# Mutating a nanobody against a mercury-binding protein

The target is a bacterial periplasmic mercury ion-binding protein.

Target sequence: MKHLIVAATVFLLSTASAWAGPKNTTLNVSNMTCATCPITVRQALTKVKGVTRAVVDFEKKQATVTFDDAQTNVAALVKATTDAGYPSTVAPADKK

Starting nanobody sequence: QVQLQESGGGLVQAGGSLRLSCTTSGFTPGFYADSWFRQAPGEEREFVGEIIVGLGITRYADSVKGRFTISRDNAKNTFYLQMNSLKTEDTAVYYCARESAYGWSPTGDPDAPWGQGTQVTVSS

Here is the predicted structure of the unmutated complex.
Amino acid sequence: MKHLIVAATVFLLSTASAWAGPKNTTLNVSNMTCATCPITVRQALTKVKGVTRAVVDFEKKQATVTFDDAQTNVAALVKATTDAGYPSTVAPADKK
Amino acid sequence: QVQLQESGGGLVQAGGSLRLSCTTSGFTPGFYADSWFRQAPGEEREFVGEIIVGLGITRYADSVKGRFTISRDNAKNTFYLQMNSLKTEDTAVYYCARESAYGWSPTGDPDAPWGQGTQVTVSS
Repeated sequence: MKHLIVAATVFLLSTASAWAGPKNTTLNVSNMTCATCPITVRQALTKVKGVTRAVVDFEKKQATVTFDDAQTNVAALVKATTDAGYPSTVAPADKK
Repeated sequence: QVQLQESGGGLVQAGGSLRLSCTTSGFTPGFYADSWFRQAPGEEREFVGEIIVGLGITRYADSVKGRFTISRDNAKNTFYLQMNSLKTEDTAVYYCARESAYGWSPTGDPDAPWGQGTQVTVSS
């Protein structure tokens, strides 16, 4: 009768916002007009020391970047895409 | 669905060379990254390098840059990792994967198709 209780505790990962974790930012990269443009933007972002994830959405013209703010910052990410020929701006932060 | 199979792992002395192969099957439209990762015991899986299929652009982790080269044979649906000047630190299970050309992370996309891994052991 009591062996049903244990299975429910494994799925409690929905909480913990990062209190000491990596930072996220979304960049608007509006001049990605070709199917290979996101690849150039991704490659520019992944070369920045401290970037731990980069995902480029061609349809939305956005790049979502996860980074270690001890090693880099959003200005360096914007510079990286700009230097690759793809000027970007910081998109508004997601609200709560 | 894409299937990947690594081969070519083995035991090699430090300073030696080894070539790994990854044979792919299945169809992937558009641009994708054929990539190599490795995992030593007790460590996280780490990015080794990639080739962007369709563009031929390669990229490598700093720890292997200048020693490892990725190439692809499109006729055989196979890509390779040529490992030169091997060090004991290169000892790991090596995995190939096919990932989106639009995304990247240093441990790889867990939802991507992955090979089963091939052991590389570098003895001193």

The site spans a helical face of the target, including T36, P38, I39, R42 and T46, and a strand running from T52 to V56. Numbering is sequential along each chain, with no antibody scheme applied. Every structure and binding verdict here comes from computation, not experiment.

Each trial mutates the working design, the best nanobody up to that point. Mutations come in pairs, so explanations for either one alone are inferences.

## Trial 1: A101W/Y102W

In the binder's CDR3 loop, A101 touches target I39 and R42, while Y102 contacts target A35, P38, I39 and V56. What do two tryptophans do here?

Prediction: Binding is much weaker, and the starting design stays. No reliable pose emerges, possibly because adjacent bulky rings crowd the helix.

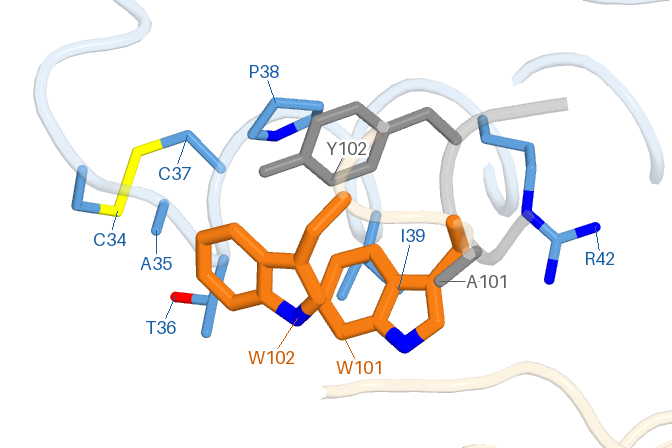
A101W/Y102W is overlaid on the earlier pose near target P38, I39 and R42, with old side chains gray, new ones orange and target residues blue. Only one of the repeated predictions is pictured each time, with dashes for its possible hydrogen bonds; the text counts only contacts that most of the models share.

## Trial 2: A33E/Y102S

Binder A33, in CDR1, grazes target R42, and binder Y102 rests on target P38 and I39. How do glutamate and serine compare?

Prediction: Binding is greatly reduced, so neither is kept. The nanobody's placement is uncertain, but serine probably cannot replace the ring's broad packing surface.

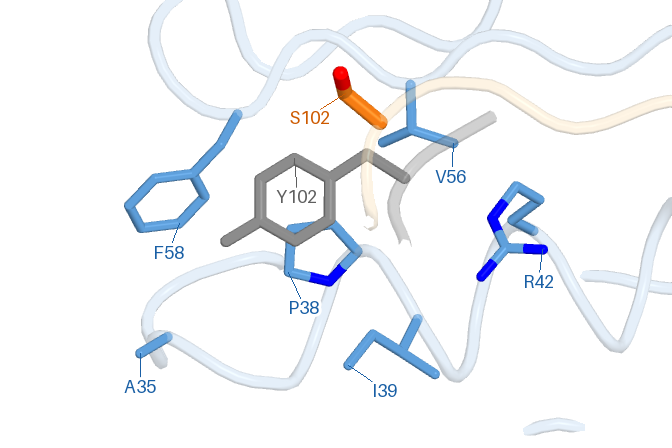
Y102S is shown beside target A35, P38 and I39.

## Trial 3: A101L/P106I

Within CDR3, A101 lies against target I39 and P106 against target T52. What follows from branched hydrophobic side chains at both?

Prediction: The pair binds far more weakly and is dropped. There is no dependable structure to inspect, though leucine may need more room than position 101 offers.

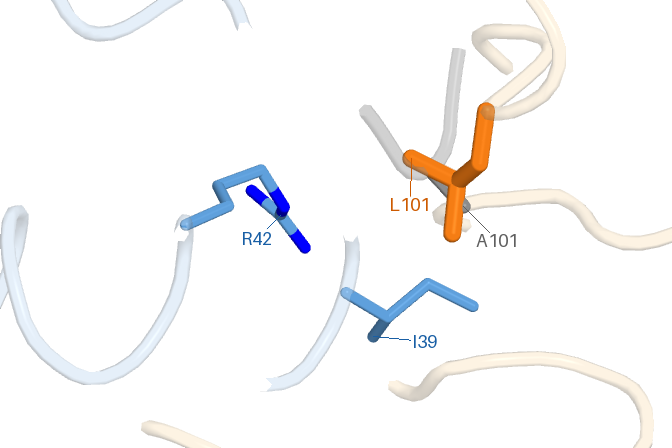
A101L is overlaid on the earlier pose beside target I39 and R42.

## Trial 4: Y102R/S105V

Binder Y102 covers target P38 and I39, while binder S105 meets target R53. How do arginine and valine fare?

Prediction: Binding falls sharply, leaving the working design unchanged. The new contacts are unresolved, but a charge may be poorly suited to the nonpolar patch beneath position 102.

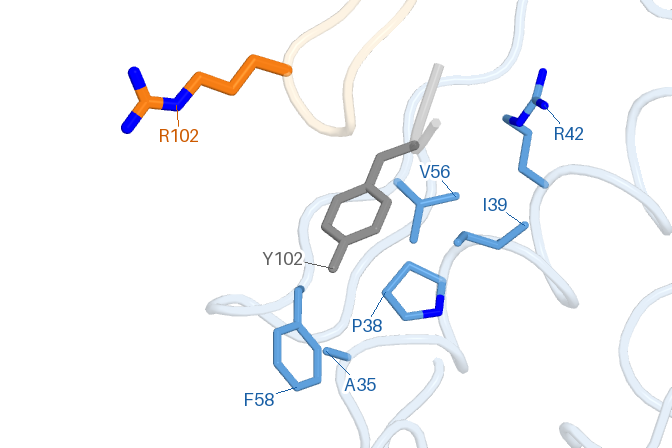
Y102R is overlaid on the earlier pose near target P38, I39 and R42.

## Trial 5: G103S/T107N

In CDR3, the backbone of G103 hydrogen-bonds to target R42, and T107 has no lasting target contact. What changes with serine and asparagine?

Prediction: Binding is improved, and both mutations enter the working design. Binder S103 rests against target V55, although the bond to R42 disappears. Serine may add packing while restricting a flexible loop. Binder N107 makes no persistent contact, but an indirect contribution remains possible.

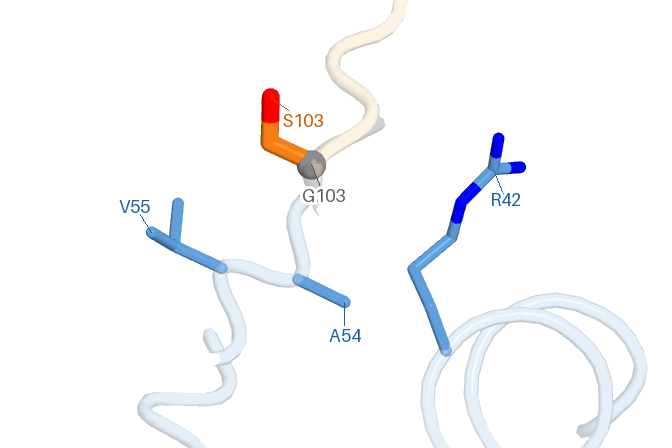
G103S is shown with target R42, A54 and V55.

## Trial 6: I57Q/A101W

Binder I57, in CDR2, brushes target Q43, and binder A101 sits against target I39. What is the effect of glutamine and tryptophan?

Prediction: Binding is much weaker, and the pair is discarded. As before with W101, no trustworthy pose is found, consistent with crowding at the helix.

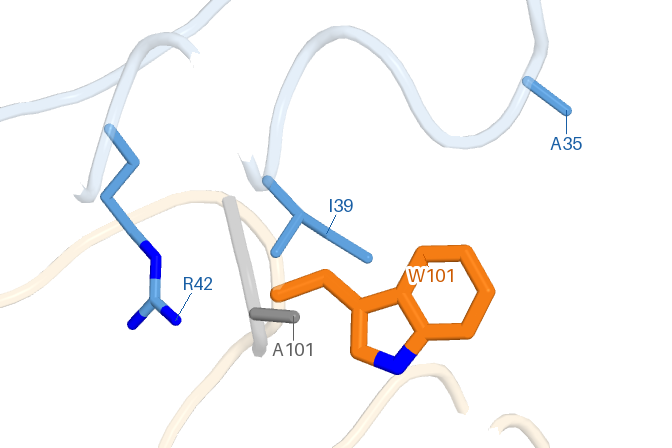
A101W is shown near target A35, I39 and R42.

## Trial 7: A101F/W104Y

Binder A101 meets target I39. Binder W104 lies across target R42, T46 and T52 and shares a backbone hydrogen bond with target A54. How do phenylalanine and tyrosine compare?

Prediction: A large loss of binding rules the pair out. The geometry is uncertain, but position 101 again receives a side chain that may be too big.

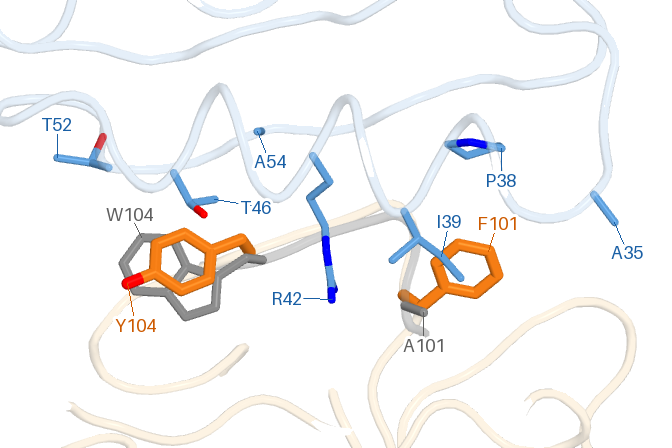
A101F/W104Y is shown with target I39, R42, T46 and T52.

## Trial 8: I52V/S103G

Binder I52, in CDR2, touches target I39, and binder S103 touches target V55. What happens when both shrink?

Prediction: Binding is greatly reduced, so the working design stands. Binder V52 still reaches I39, while G103 trades the V55 contact for a backbone bond to target R42. Lost serine packing is a plausible cause, though the shorter valine may also fit less closely.

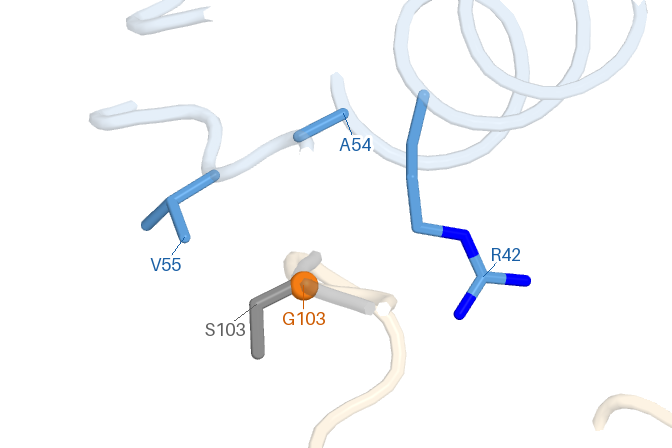
S103G is shown beside target R42, A54 and V55.

## Trial 9: A101G/S103G

Binder A101 contacts target I39 and R42, and binder S103 contacts target V55. What if both become glycine?

Prediction: Binding becomes far weaker, and neither is retained. Binder G101 loses its contacts, G103 bonds to R42 instead of touching V55, and W104 leaves target T52. Added packing by binder L55 on target T36 and binder Y102 on target V56 does not compensate. Two glycines probably loosen the loop while removing useful surface.

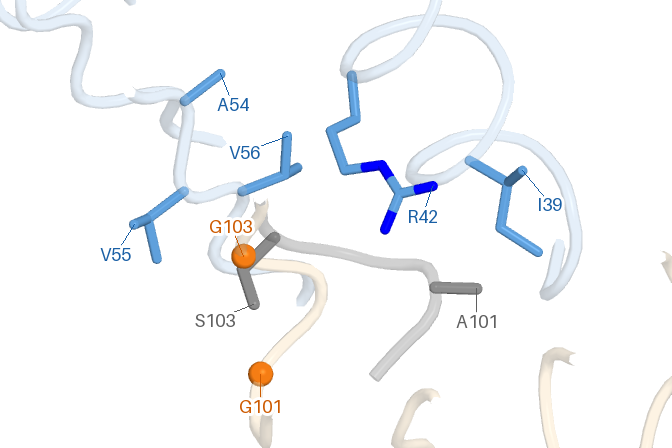
A101G/S103G is shown with target I39, R42 and V55.

## Trial 10: F31Y/Y102E

Binder F31, in CDR1, touches target A35, T36 and I39. Binder Y102 covers target P38 and I39 and hydrogen-bonds to the A35 backbone. How do more polar replacements fare?

Prediction: The pair sharply reduces binding and is set aside. Both positions lose A35, and E102 also loses I39, although binder S103 gains a backbone bond to target R42. Glutamate is probably costly to strip of water against this nonpolar surface.

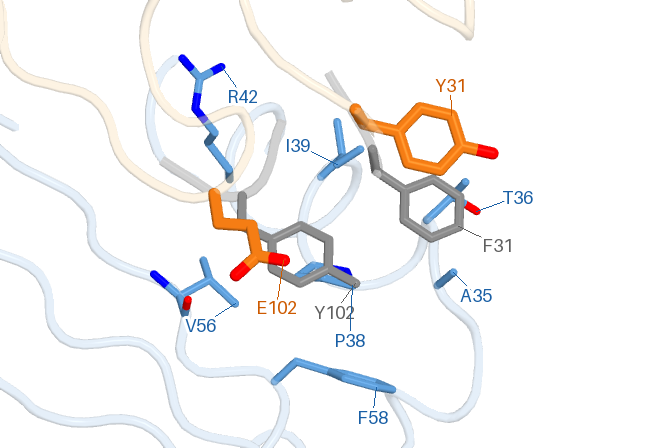
F31Y/Y102E is shown near target A35, T36, P38 and I39.

## Trial 11: Y102M/S103G

Binder Y102 rests on the target helix, and binder S103 on target V55. What do methionine and glycine bring?

Prediction: Much weaker binding leaves the working design in place. No convincing pose emerges. Methionine is hydrophobic but lacks tyrosine's ring and hydroxyl, and losing serine may add to the cost.

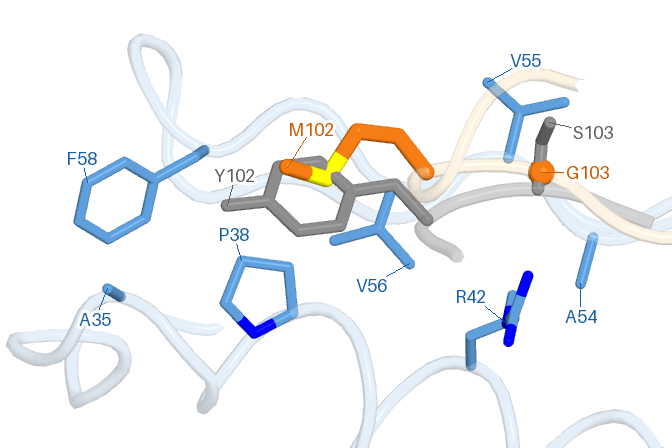
Y102M/S103G is shown with target P38, R42 and V55.

## Trial 12: Y102N/S103R

The same binder residues span target P38, I39 and V55. What happens with asparagine and arginine?

Prediction: Binding drops steeply, and both are rejected. The contacts cannot be assigned reliably. Asparagine may cover too little surface, and arginine could be repelled by target R42.

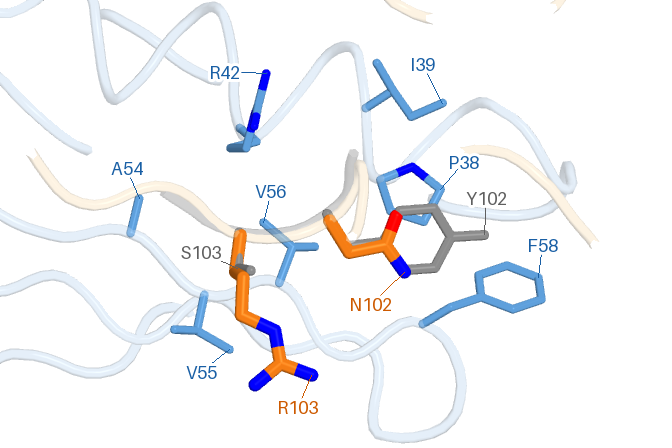
Y102N/S103R is shown beside target P38, I39, R42 and V55.

## Trial 13: I52Y/S105F

Binder I52 meets target I39, while binder S105 meets target R53. How does an aromatic ring at each affect binding?

Prediction: It is greatly reduced, and neither ring is kept. Either might crowd the interface, but without a reliable pose the cause remains open.

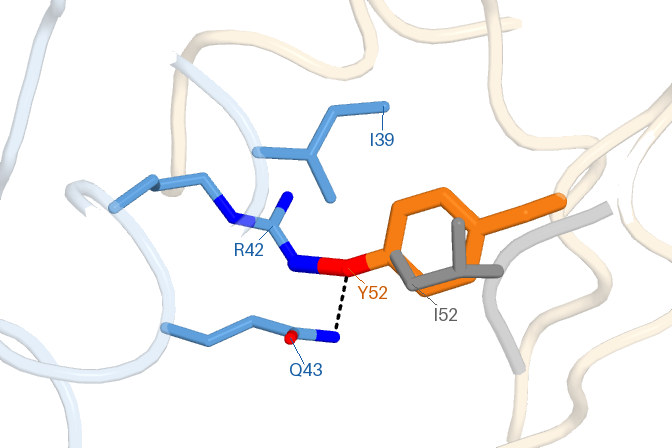
I52Y is shown with target I39, R42 and Q43.

## Trial 14: Y102F/S103T

Binder Y102 hydrogen-bonds to the backbone of target A35, and binder S103 touches target V55. What comes of removing a hydroxyl from one and adding a methyl to the other?

Prediction: Binding is far weaker, so the working design holds. Binder F102 keeps its helix packing but loses the A35 bond, while T103 keeps V55 and gains a backbone bond to target R42. Binder F31 loses target A35, binder W104 loses target T52, and binder L55 shifts from target I39 to T36. The hydroxyl may anchor the loop, or threonine's branching may displace it.

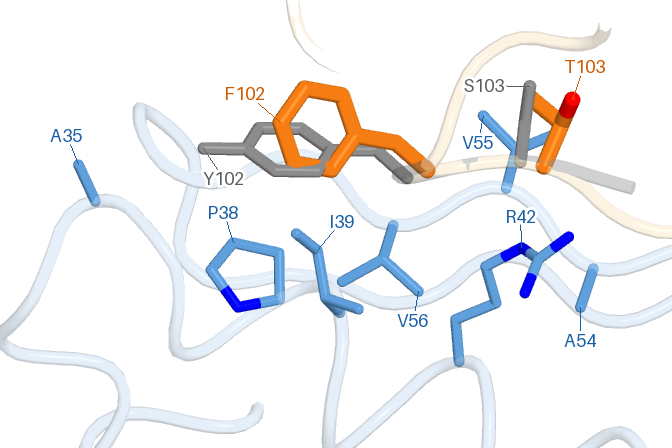
Y102F/S103T is shown near target A35, P38, I39 and V55.

## Trial 15: V53T/P106K

Binder V53, in CDR2, makes no sustained target contact, and binder P106 now only grazes target T52. What do threonine and lysine change?

Prediction: Binding is much stronger, and both join the working design. Binder K106 lies against T52, and their backbones hydrogen-bond. Proline lacks a backbone NH, so replacing it may let CDR3 pair further along the target strand. Isoleucine could have allowed this too, but came with A101L.

Binder L55 also gains target T36 and binder S103 bonds to target R42, while binder F31 loses target A35. Binder T53 forms no steady contact but could help indirectly.

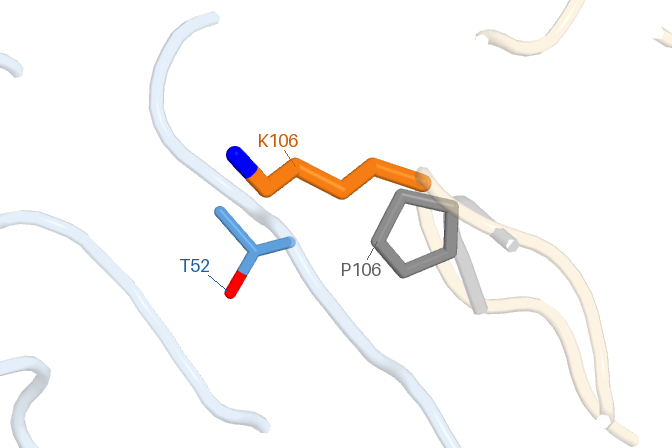
P106K is shown beside target T52.

## Trial 16: L55F/K106R

Binder L55, in CDR2, covers target T36 and I39, and binder K106 pairs with target T52. How do larger relatives compare?

Prediction: Binding is reduced, and the pair is dropped. Both positions keep their contacts, but binder F31 loses T36 and I39, and binder S103 loses its bond to target R42. The new ring may push F31 off their shared patch.

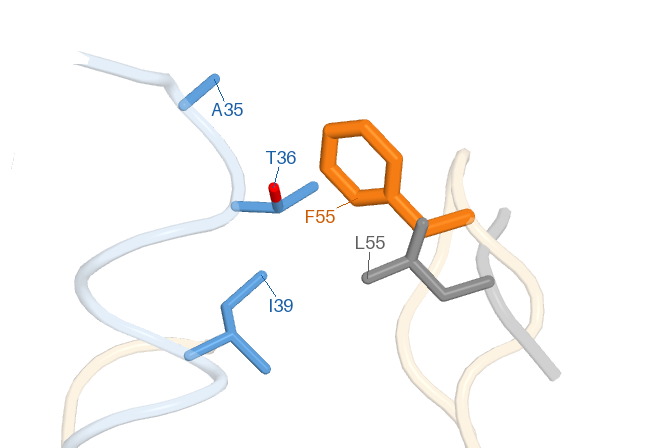
L55F is shown with target A35, T36 and I39.

## Trial 17: G54L/W104Y

Binder G54, in CDR2, has no regular target contact, while binder W104 spans target R42, T46 and T52. What follows from leucine and tyrosine?

Prediction: Binding is weaker, so neither is adopted. Binder Y104 keeps tryptophan's contacts and L54 gains none, but binder S105 loses target R53. The smaller ring may fill the space less fully, or leucine may strain CDR2.

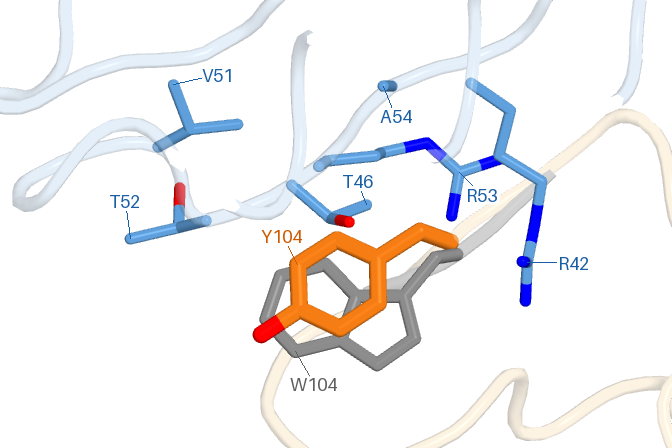
W104Y is shown near target R42, T46, T52 and R53.

## The final design and its site

The best design comes from trial 15 and carries V53T/G103S/P106K/T107N. Its predicted binding is much stronger than the starting nanobody's, and its interface is modelled with confidence.

Final sequence: QVQLQESGGGLVQAGGSLRLSCTTSGFTPGFYADSWFRQAPGEEREFVGEIITGLGITRYADSVKGRFTISRDNAKNTFYLQMNSLKTEDTAVYYCARESAYSWSKNGDPDAPWGQGTQVTVSS

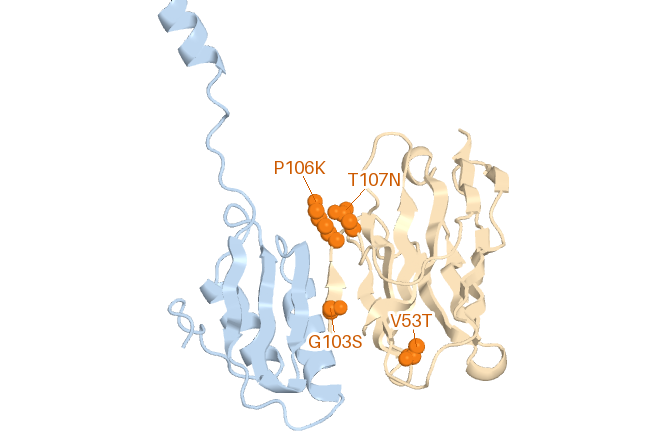
The final complex shows the target in pale blue and the binder in pale orange, with mutated side chains as orange spheres.

On the target helix, the predictions favor hydrophobic packing around I39 from binder F31, I52, L55 and A101. Alanine appears to be the preferred size at 101, since pairs containing glycine or larger residues there all weakened predicted binding. Tyrosine is favored at binder 102, supplying both a ring for target P38 and I39 and a hydrogen bond to target A35. Binder E50, never mutated, forms a salt bridge with target R42.

Along the target strand, the predictions favor a small serine at binder 103, a broad tryptophan at 104, and a residue at 106, such as lysine, whose backbone can pair with target T52. That pairing extends the backbone bonds from binder Y102 and W104 to target V56 and A54. Although no mutation was tested alone, the predictions argue against bulk at binder 101, replacing Y102, glycine at 101 or 103, and new aromatic rings at binder 52, 55 or 105.